# Reading a minibinder's interface with an EH domain-containing protein

Our target is an EH domain-containing protein from Protostomia, and the sequence we use may cover just one domain of it.

Here is the target: MSTLSHFSGAFDGVEDIASPFGYRKGEGIDAGYGEVDWICNRDRARTDPIFESLQPVDGKISGAAAKSELIKSKLPNNVLSKIWKLSDYDQDGFLDIEEFALAMHLINVKMDGNELPTALPLHLVPPCKRRAD

And here is the starting minibinder, 70 residues long: SWENLSPTTQQEIRERLGNLAFMAMFIEDAIEELRRAGGRGAAAAEARAKIRWFTRIYRKHYNRIMELLQ

The site is part helix and part loop. The target's helices supply Gly63, Lys67 and Leu70, along with a stretch from Asn77 to Lys85 that includes Trp84. Its loops add Val57, Ser62, Asp88 and the run from Gln91 to Phe94. The binder meets this surface with two helices.

Keep in mind that the structures and the changes in binding all come from computer prediction, with nothing measured at the bench. Every swap is in the binder, and we compare each mutant with the reference, meaning the best design so far.

## 1. Phe22Leu

We begin in the binder's first helix with Phe22Leu. The phenylalanine rests against the target's Gly63, Lys67 and Trp84. This mutant scores about level with the reference, so we keep phenylalanine. Leucine reaches the same residues, which suggests that a smaller hydrophobic side chain can do much the same job.

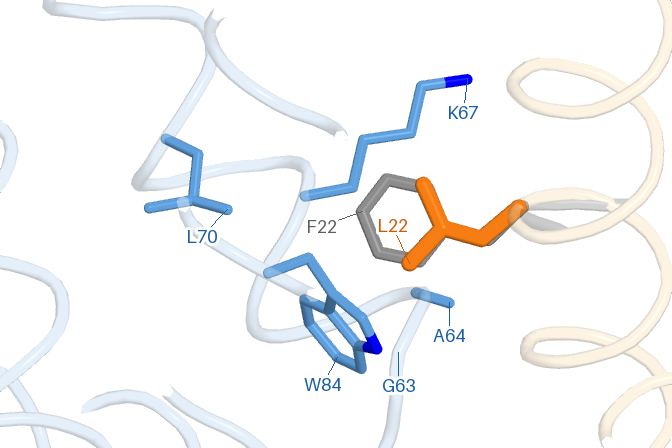
Phe22Leu, with the old side chain in gray, the new one in orange, and target residues Gly63, Lys67, Leu70 and Trp84 in blue. The close-ups each come from a single predicted structure, whose polar contacts are dashed; the discussion ignores those that don't recur across predictions.

## 2. Asn19Gln and Phe22Leu

Now we pair Phe22Leu with Asn19Gln. The asparagine touches the target's Ser62 and hydrogen-bonds to the backbone of Gly63 and Gly93. The calculation disfavors the pair and cannot place the binder reliably. Since leucine alone changes little, suspicion falls on glutamine, whose extra methylene may push the amide past its backbone partners.

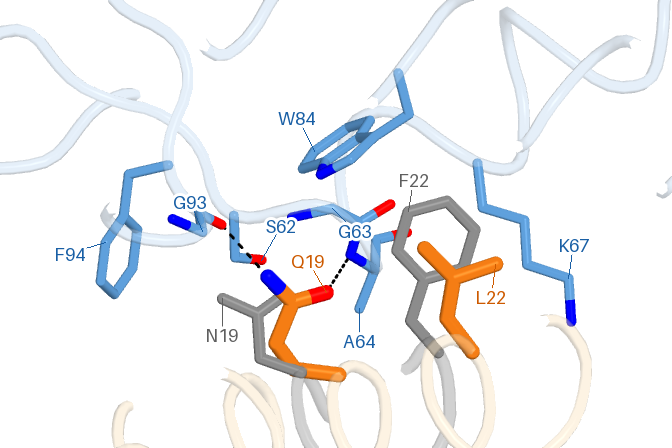
Asn19Gln and Phe22Leu near target residues Ser62, Gly63, Lys67, Trp84 and Gly93.

## 3. His61Tyr

Over on the second helix, His61Tyr replaces a ring that leans on the target's Phe94. The mutant scores above the reference and takes its place. Tyrosine hydrogen-bonds to the target's Trp84, Asp88 and Gly93 backbone, and lies against Asp92 and Gly93. In this setting, its longer reach seems to outweigh the hydrogen bonds lost by the binder's Lys50.

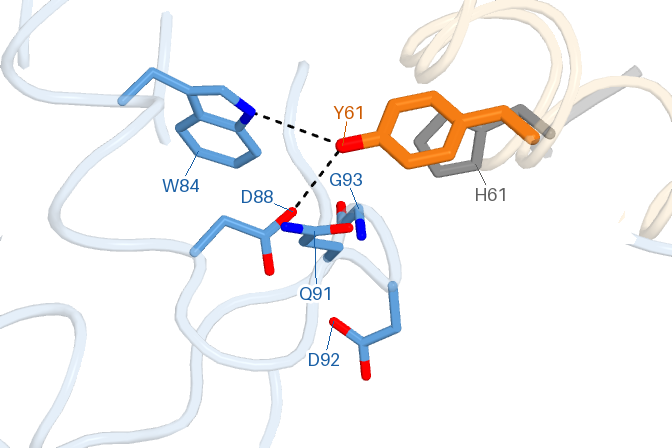
His61Tyr, with the old binder laid onto the new pose, beside target residues Trp84, Asp88, Asp92 and Gly93.

## 4. Trp53Phe

Along the same helix, Trp53Phe trims a large aromatic side chain that contacts the target's Lys85 and Gln91. This swap is favored, and we carry it forward. Phenylalanine keeps those partners and adds Asp88. The pose shifts, with the binder's Asn19 now bonding to target Ser62, and binder Asp29 to the backbone of target Asn78. Perhaps the smaller ring lets the helices settle more comfortably.

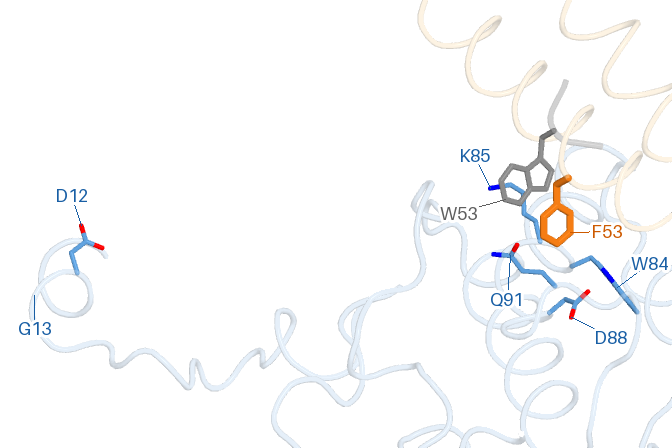
Trp53Phe with target residues Trp84, Lys85, Asp88 and Gln91.

## 5. Thr8Arg

Thr8Arg puts a long, positive side chain early in the first helix, where threonine has no lasting contact with the target. The result falls far below the reference. Arginine finds no steady partner either, while the binder's Asn19 loses its bond to target Ser62 and binder Asp29 lets go of target Asn78. Contacts at position 8 do not explain so large an effect.

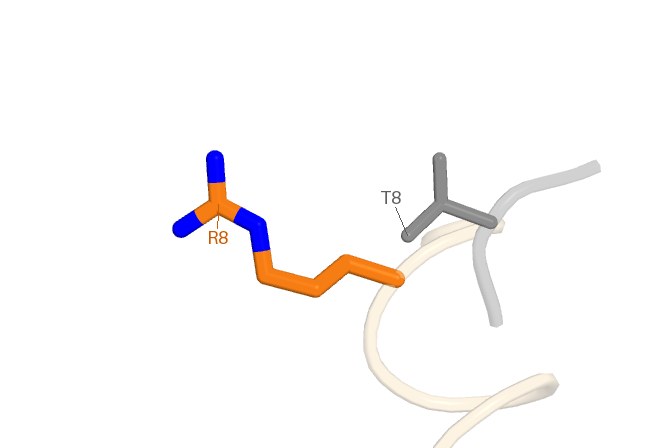
Thr8Arg, with no target residue near enough to be drawn.

## 6. Phe22Asn and Arg56Pro

Next comes a swap in each helix. Phe22Asn removes a ring now lying against the target's Gly63, Lys67 and Leu70, and Arg56Pro removes a hydrogen-bond partner of its Gln91. The combination is strongly disfavored, and no dependable complex emerges. Asparagine may be too polar for that patch, and proline tends to break helices, but we cannot separate the effects.

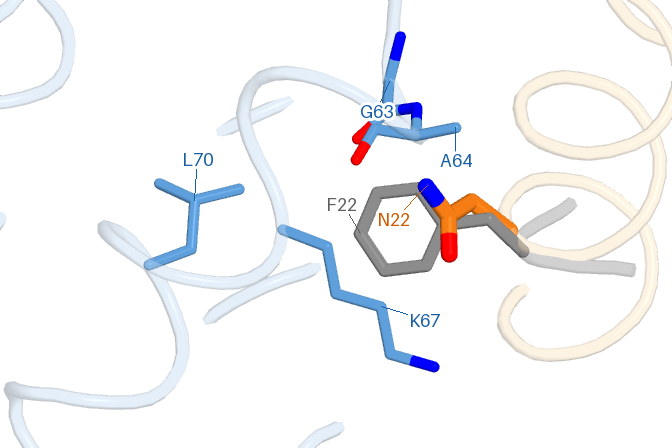
Phe22Asn, with the mutant laid onto the earlier design's pose, near target residues Gly63, Ala64, Lys67 and Leu70.

## 7. Glu15Arg

Glu15Arg reverses a charge in the first helix, where glutamate hydrogen-bonds to the target's Ser62. It scores below the reference. Arginine stretches over the target's Val57 and Phe94, but neither it nor the binder's Asn19 bonds to Ser62. In this background, the new packing may not repay that loss.

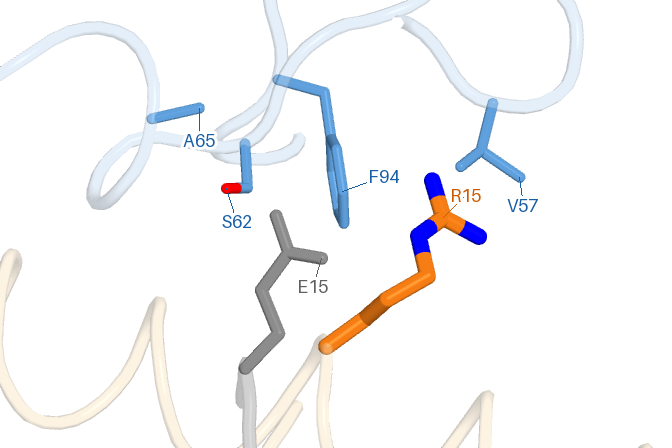
Glu15Arg among target residues Val57, Ser62, Ala65 and Phe94.

## 8. Phe26Ser and Ala49Leu

Here Phe26Ser comes with Ala49Leu. The phenylalanine, on the first helix, covers the target's Leu80, Ser81 and Trp84, while the alanine, on the second, only grazes Lys85. The calculation heavily disfavors this mutant and leaves its placement uncertain. Stripping a ring from a largely hydrophobic patch is a plausible cause, though crowding by leucine could contribute.

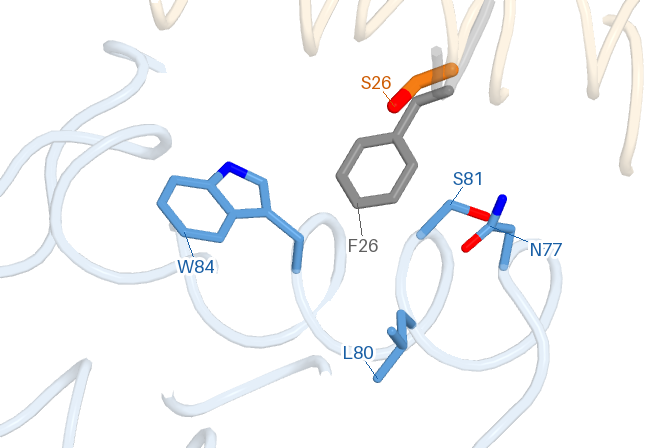
Phe26Ser, with the mutant laid onto the earlier design's pose, beside target residues Leu80, Ser81 and Trp84.

## 9. Phe54Tyr

What does one hydroxyl do? Phe54Tyr adds it to a second-helix ring that sits against the target's Ser81 and Trp84. The mutant scores far below the reference, with no trustworthy bound arrangement. The ring tip probably lies where a polar group has too little room or no partner.

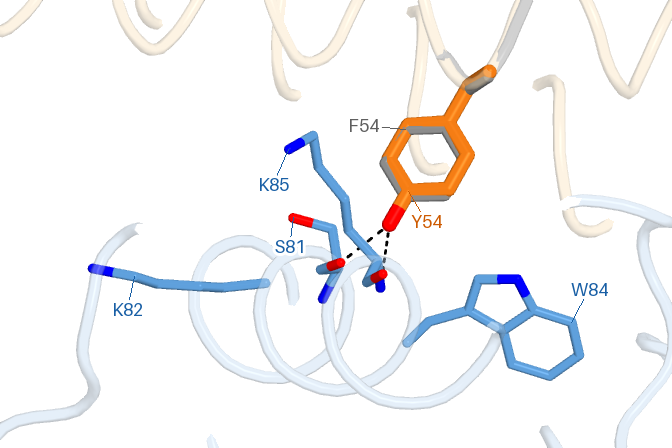
Phe54Tyr next to target residues Ser81, Lys82, Trp84 and Lys85.

## 10. Asn19Tyr

With Asn19Tyr we return to the asparagine, which now hydrogen-bonds to the target's Ser62 and the backbone of Ala64. This swap is sharply disfavored, and the prediction settles on no clear docking. Taken with the glutamine mutant, it suggests that this position needs a short polar side chain, able to tuck in close to the target's backbone.

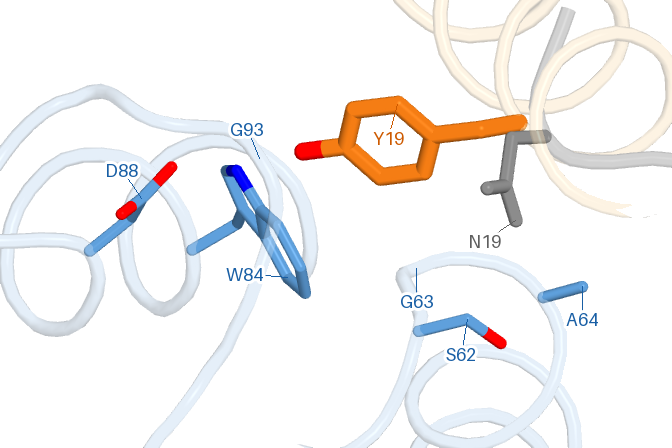
Asn19Tyr with target residues Ser62, Gly63, Ala64, Trp84 and Gly93.

## 11. Ile57Gln

Ile57Gln changes a second-helix residue that nestles against the target's loop at Gln91, Asp92 and Gly93. We land far below the reference. Glutamine does form hydrogen bonds, to the target's Trp84 and Asp88, but the loop packing is gone. Those bonds probably cannot pay for both lost hydrophobic contact and taking an amide out of water.

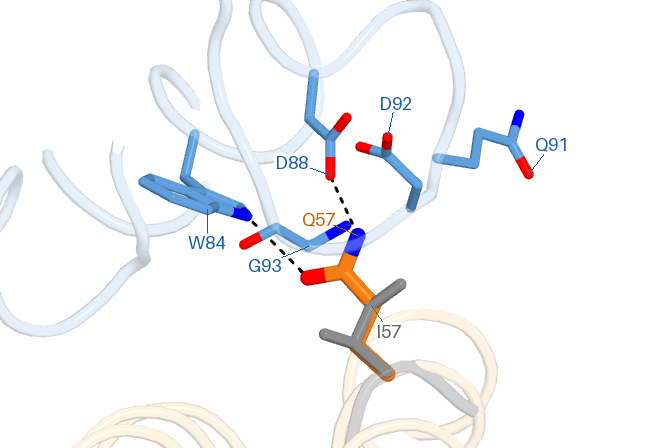
Ile57Gln among target residues Trp84, Asp88, Gln91, Asp92 and Gly93.

## 12. Phe53Gln

One helical turn away, Phe53Gln replaces the ring touching the target's Lys85, Asp88 and Gln91. The calculation disfavors it by a wide margin and offers no reliable pose. Those target residues are polar, but their side chains have carbon stretches too, and these likely suit a flat ring better than a flexible amide.

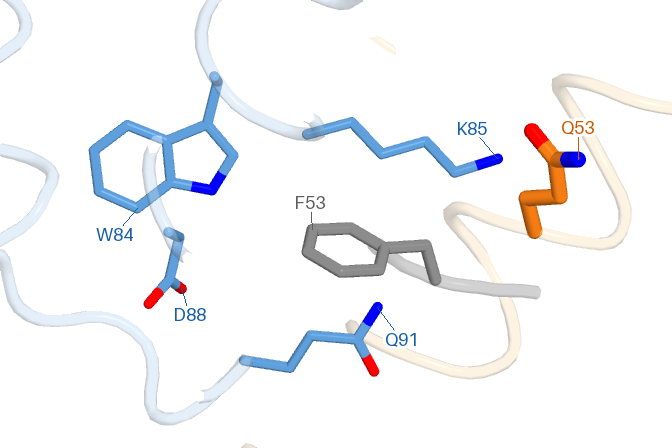
Phe53Gln beside target residues Trp84, Lys85, Asp88 and Gln91.

## 13. Arg16Phe and Asp29Tyr

Arg16Phe and Asp29Tyr add rings to the first helix. The arginine lies on the target's Phe94, and the aspartate touches its Asn77 and Asn78, bonding to the latter's backbone. Together the swaps score far below the reference. Phenylalanine still meets Phe94, while tyrosine contacts and bonds to Asn77 but loses Asn78. That loss may matter, as may the removal of either charge, and we cannot single out one swap.

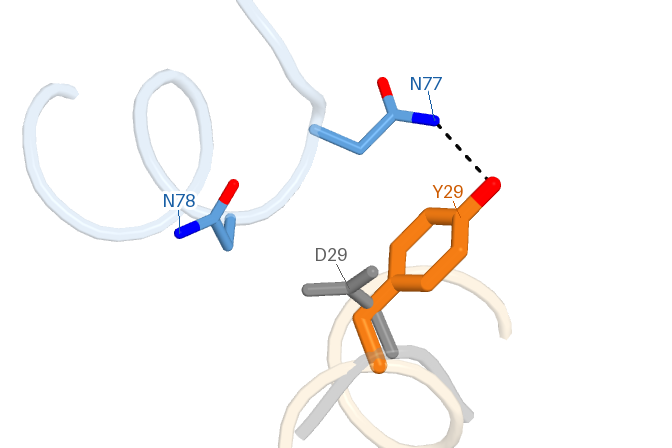
Asp29Tyr with target residues Asn77 and Asn78.

## 14. Glu15Ser

Glu15Ser shortens the side chain that hydrogen-bonds to the target's Ser62. The calculation disfavors this mutant. Serine makes no consistent contact with the target, so it seems to give up the glutamate's bond while being too short to reach anything else.

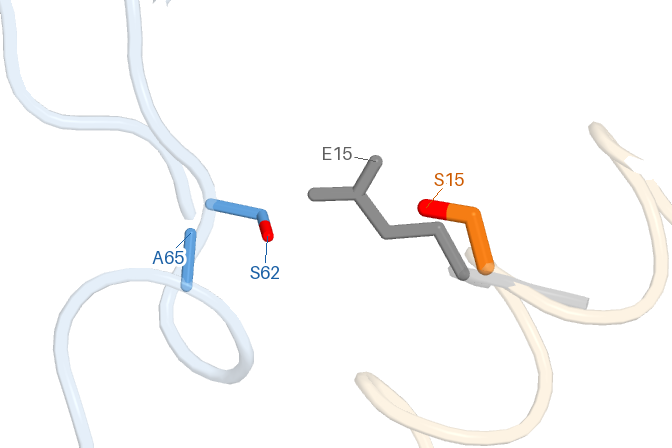
Glu15Ser near target residues Ser62 and Ala65.

## 15. Glu15Arg and Tyr61His

Now Glu15Arg is combined with Tyr61His. In the reference, the glutamate bonds to the target's Ser62, and the tyrosine touches its Gly93 and Phe94 while bonding to the Gly93 backbone. The pair scores above the reference, and both swaps go forward.

Arginine again covers the target's Val57 and Phe94, and now also bonds to the backbone of its Lys60. Histidine meets Phe94 too and bonds to the target's Asp92 backbone, while the binder's Asn19 regains its bond to target Gly93. Recall that arginine is disfavored alongside tyrosine. The smaller histidine may let it settle better around Phe94, so these positions appear to be coupled.

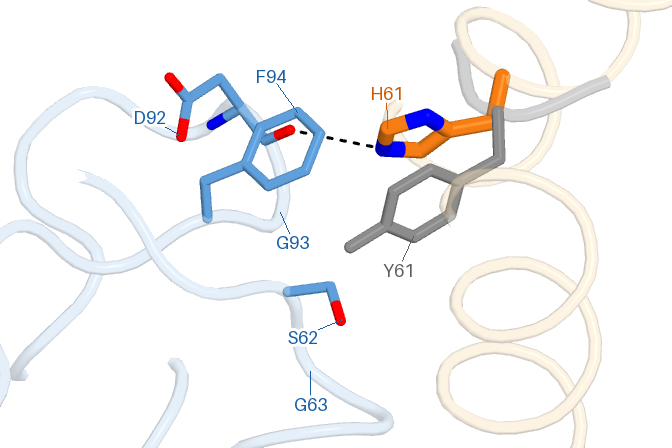
Tyr61His with target residues Ser62, Gly63, Asp92, Gly93 and Phe94.

## 16. Met23Phe and Ile57Leu

Met23Phe and Ile57Leu reshape a hydrophobic residue on each helix. At this point the methionine touches the target's Trp84, and the isoleucine its Gln91. The mutant is favored by the calculation and becomes the reference. Phenylalanine rests on target Gly93, and leucine on Asp92 and Gly93. The binder's Arg16 picks up target Phe94, although binder Phe26 loses target Trp84. A closer fit around the exposed glycine backbone may be the reason, with the credit undivided between the swaps.

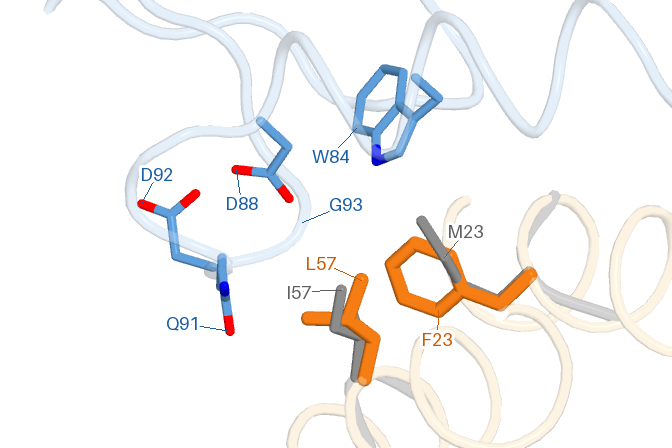
Met23Phe and Ile57Leu by target residues Trp84, Asp88, Gln91, Asp92 and Gly93.

## What this target wants from a binder

That last mutant is the best of the series, and its predicted binding ranks far above the start's. It carries Glu15Arg, Met23Phe, Trp53Phe and Ile57Leu, with histidine back at position 61.

Here is its sequence: SWENLSPTTQQEIRRRLGNLAFFAMFIEDAIEELRRAGGRGAAAAEARAKIRFFTRLYRKHYNRIMELLQ

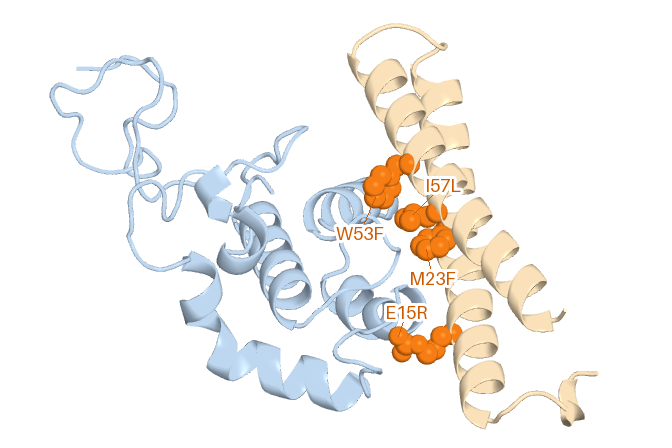
The whole final complex, with the target pale blue, the binder pale orange, and side chains that differ from the start as orange spheres.

The predictions favor a hydrophobic center. The binder's Phe22, Phe26 and Phe54 cover the target's helices around Lys67, Ser81 and Trp84, with leucine an even trade at 22 in the starting design. Binder Phe53 lies against target Lys85 and Gln91, where it is preferred to tryptophan or glutamine. Binder Phe23 and Leu57, favored as a pair, cover target Gly93.

Around that center, they favor polar side chains of the proper reach. The binder's short Asn19 bonds to the target's backbone, and its Arg15 and His61 work in combination beside target Phe94. Binder Asp29, Glu46 and Lys50 hold the target's Asn78, Ser81 and Lys82 region in the model, though none is tested alone.

They argue against polar replacements in the center, even an added hydroxyl at 54, against longer side chains at 19, and, for unclear reasons, against arginine at 8. And because a swap disfavored alone can be favored in company, each is best judged alongside its neighbors.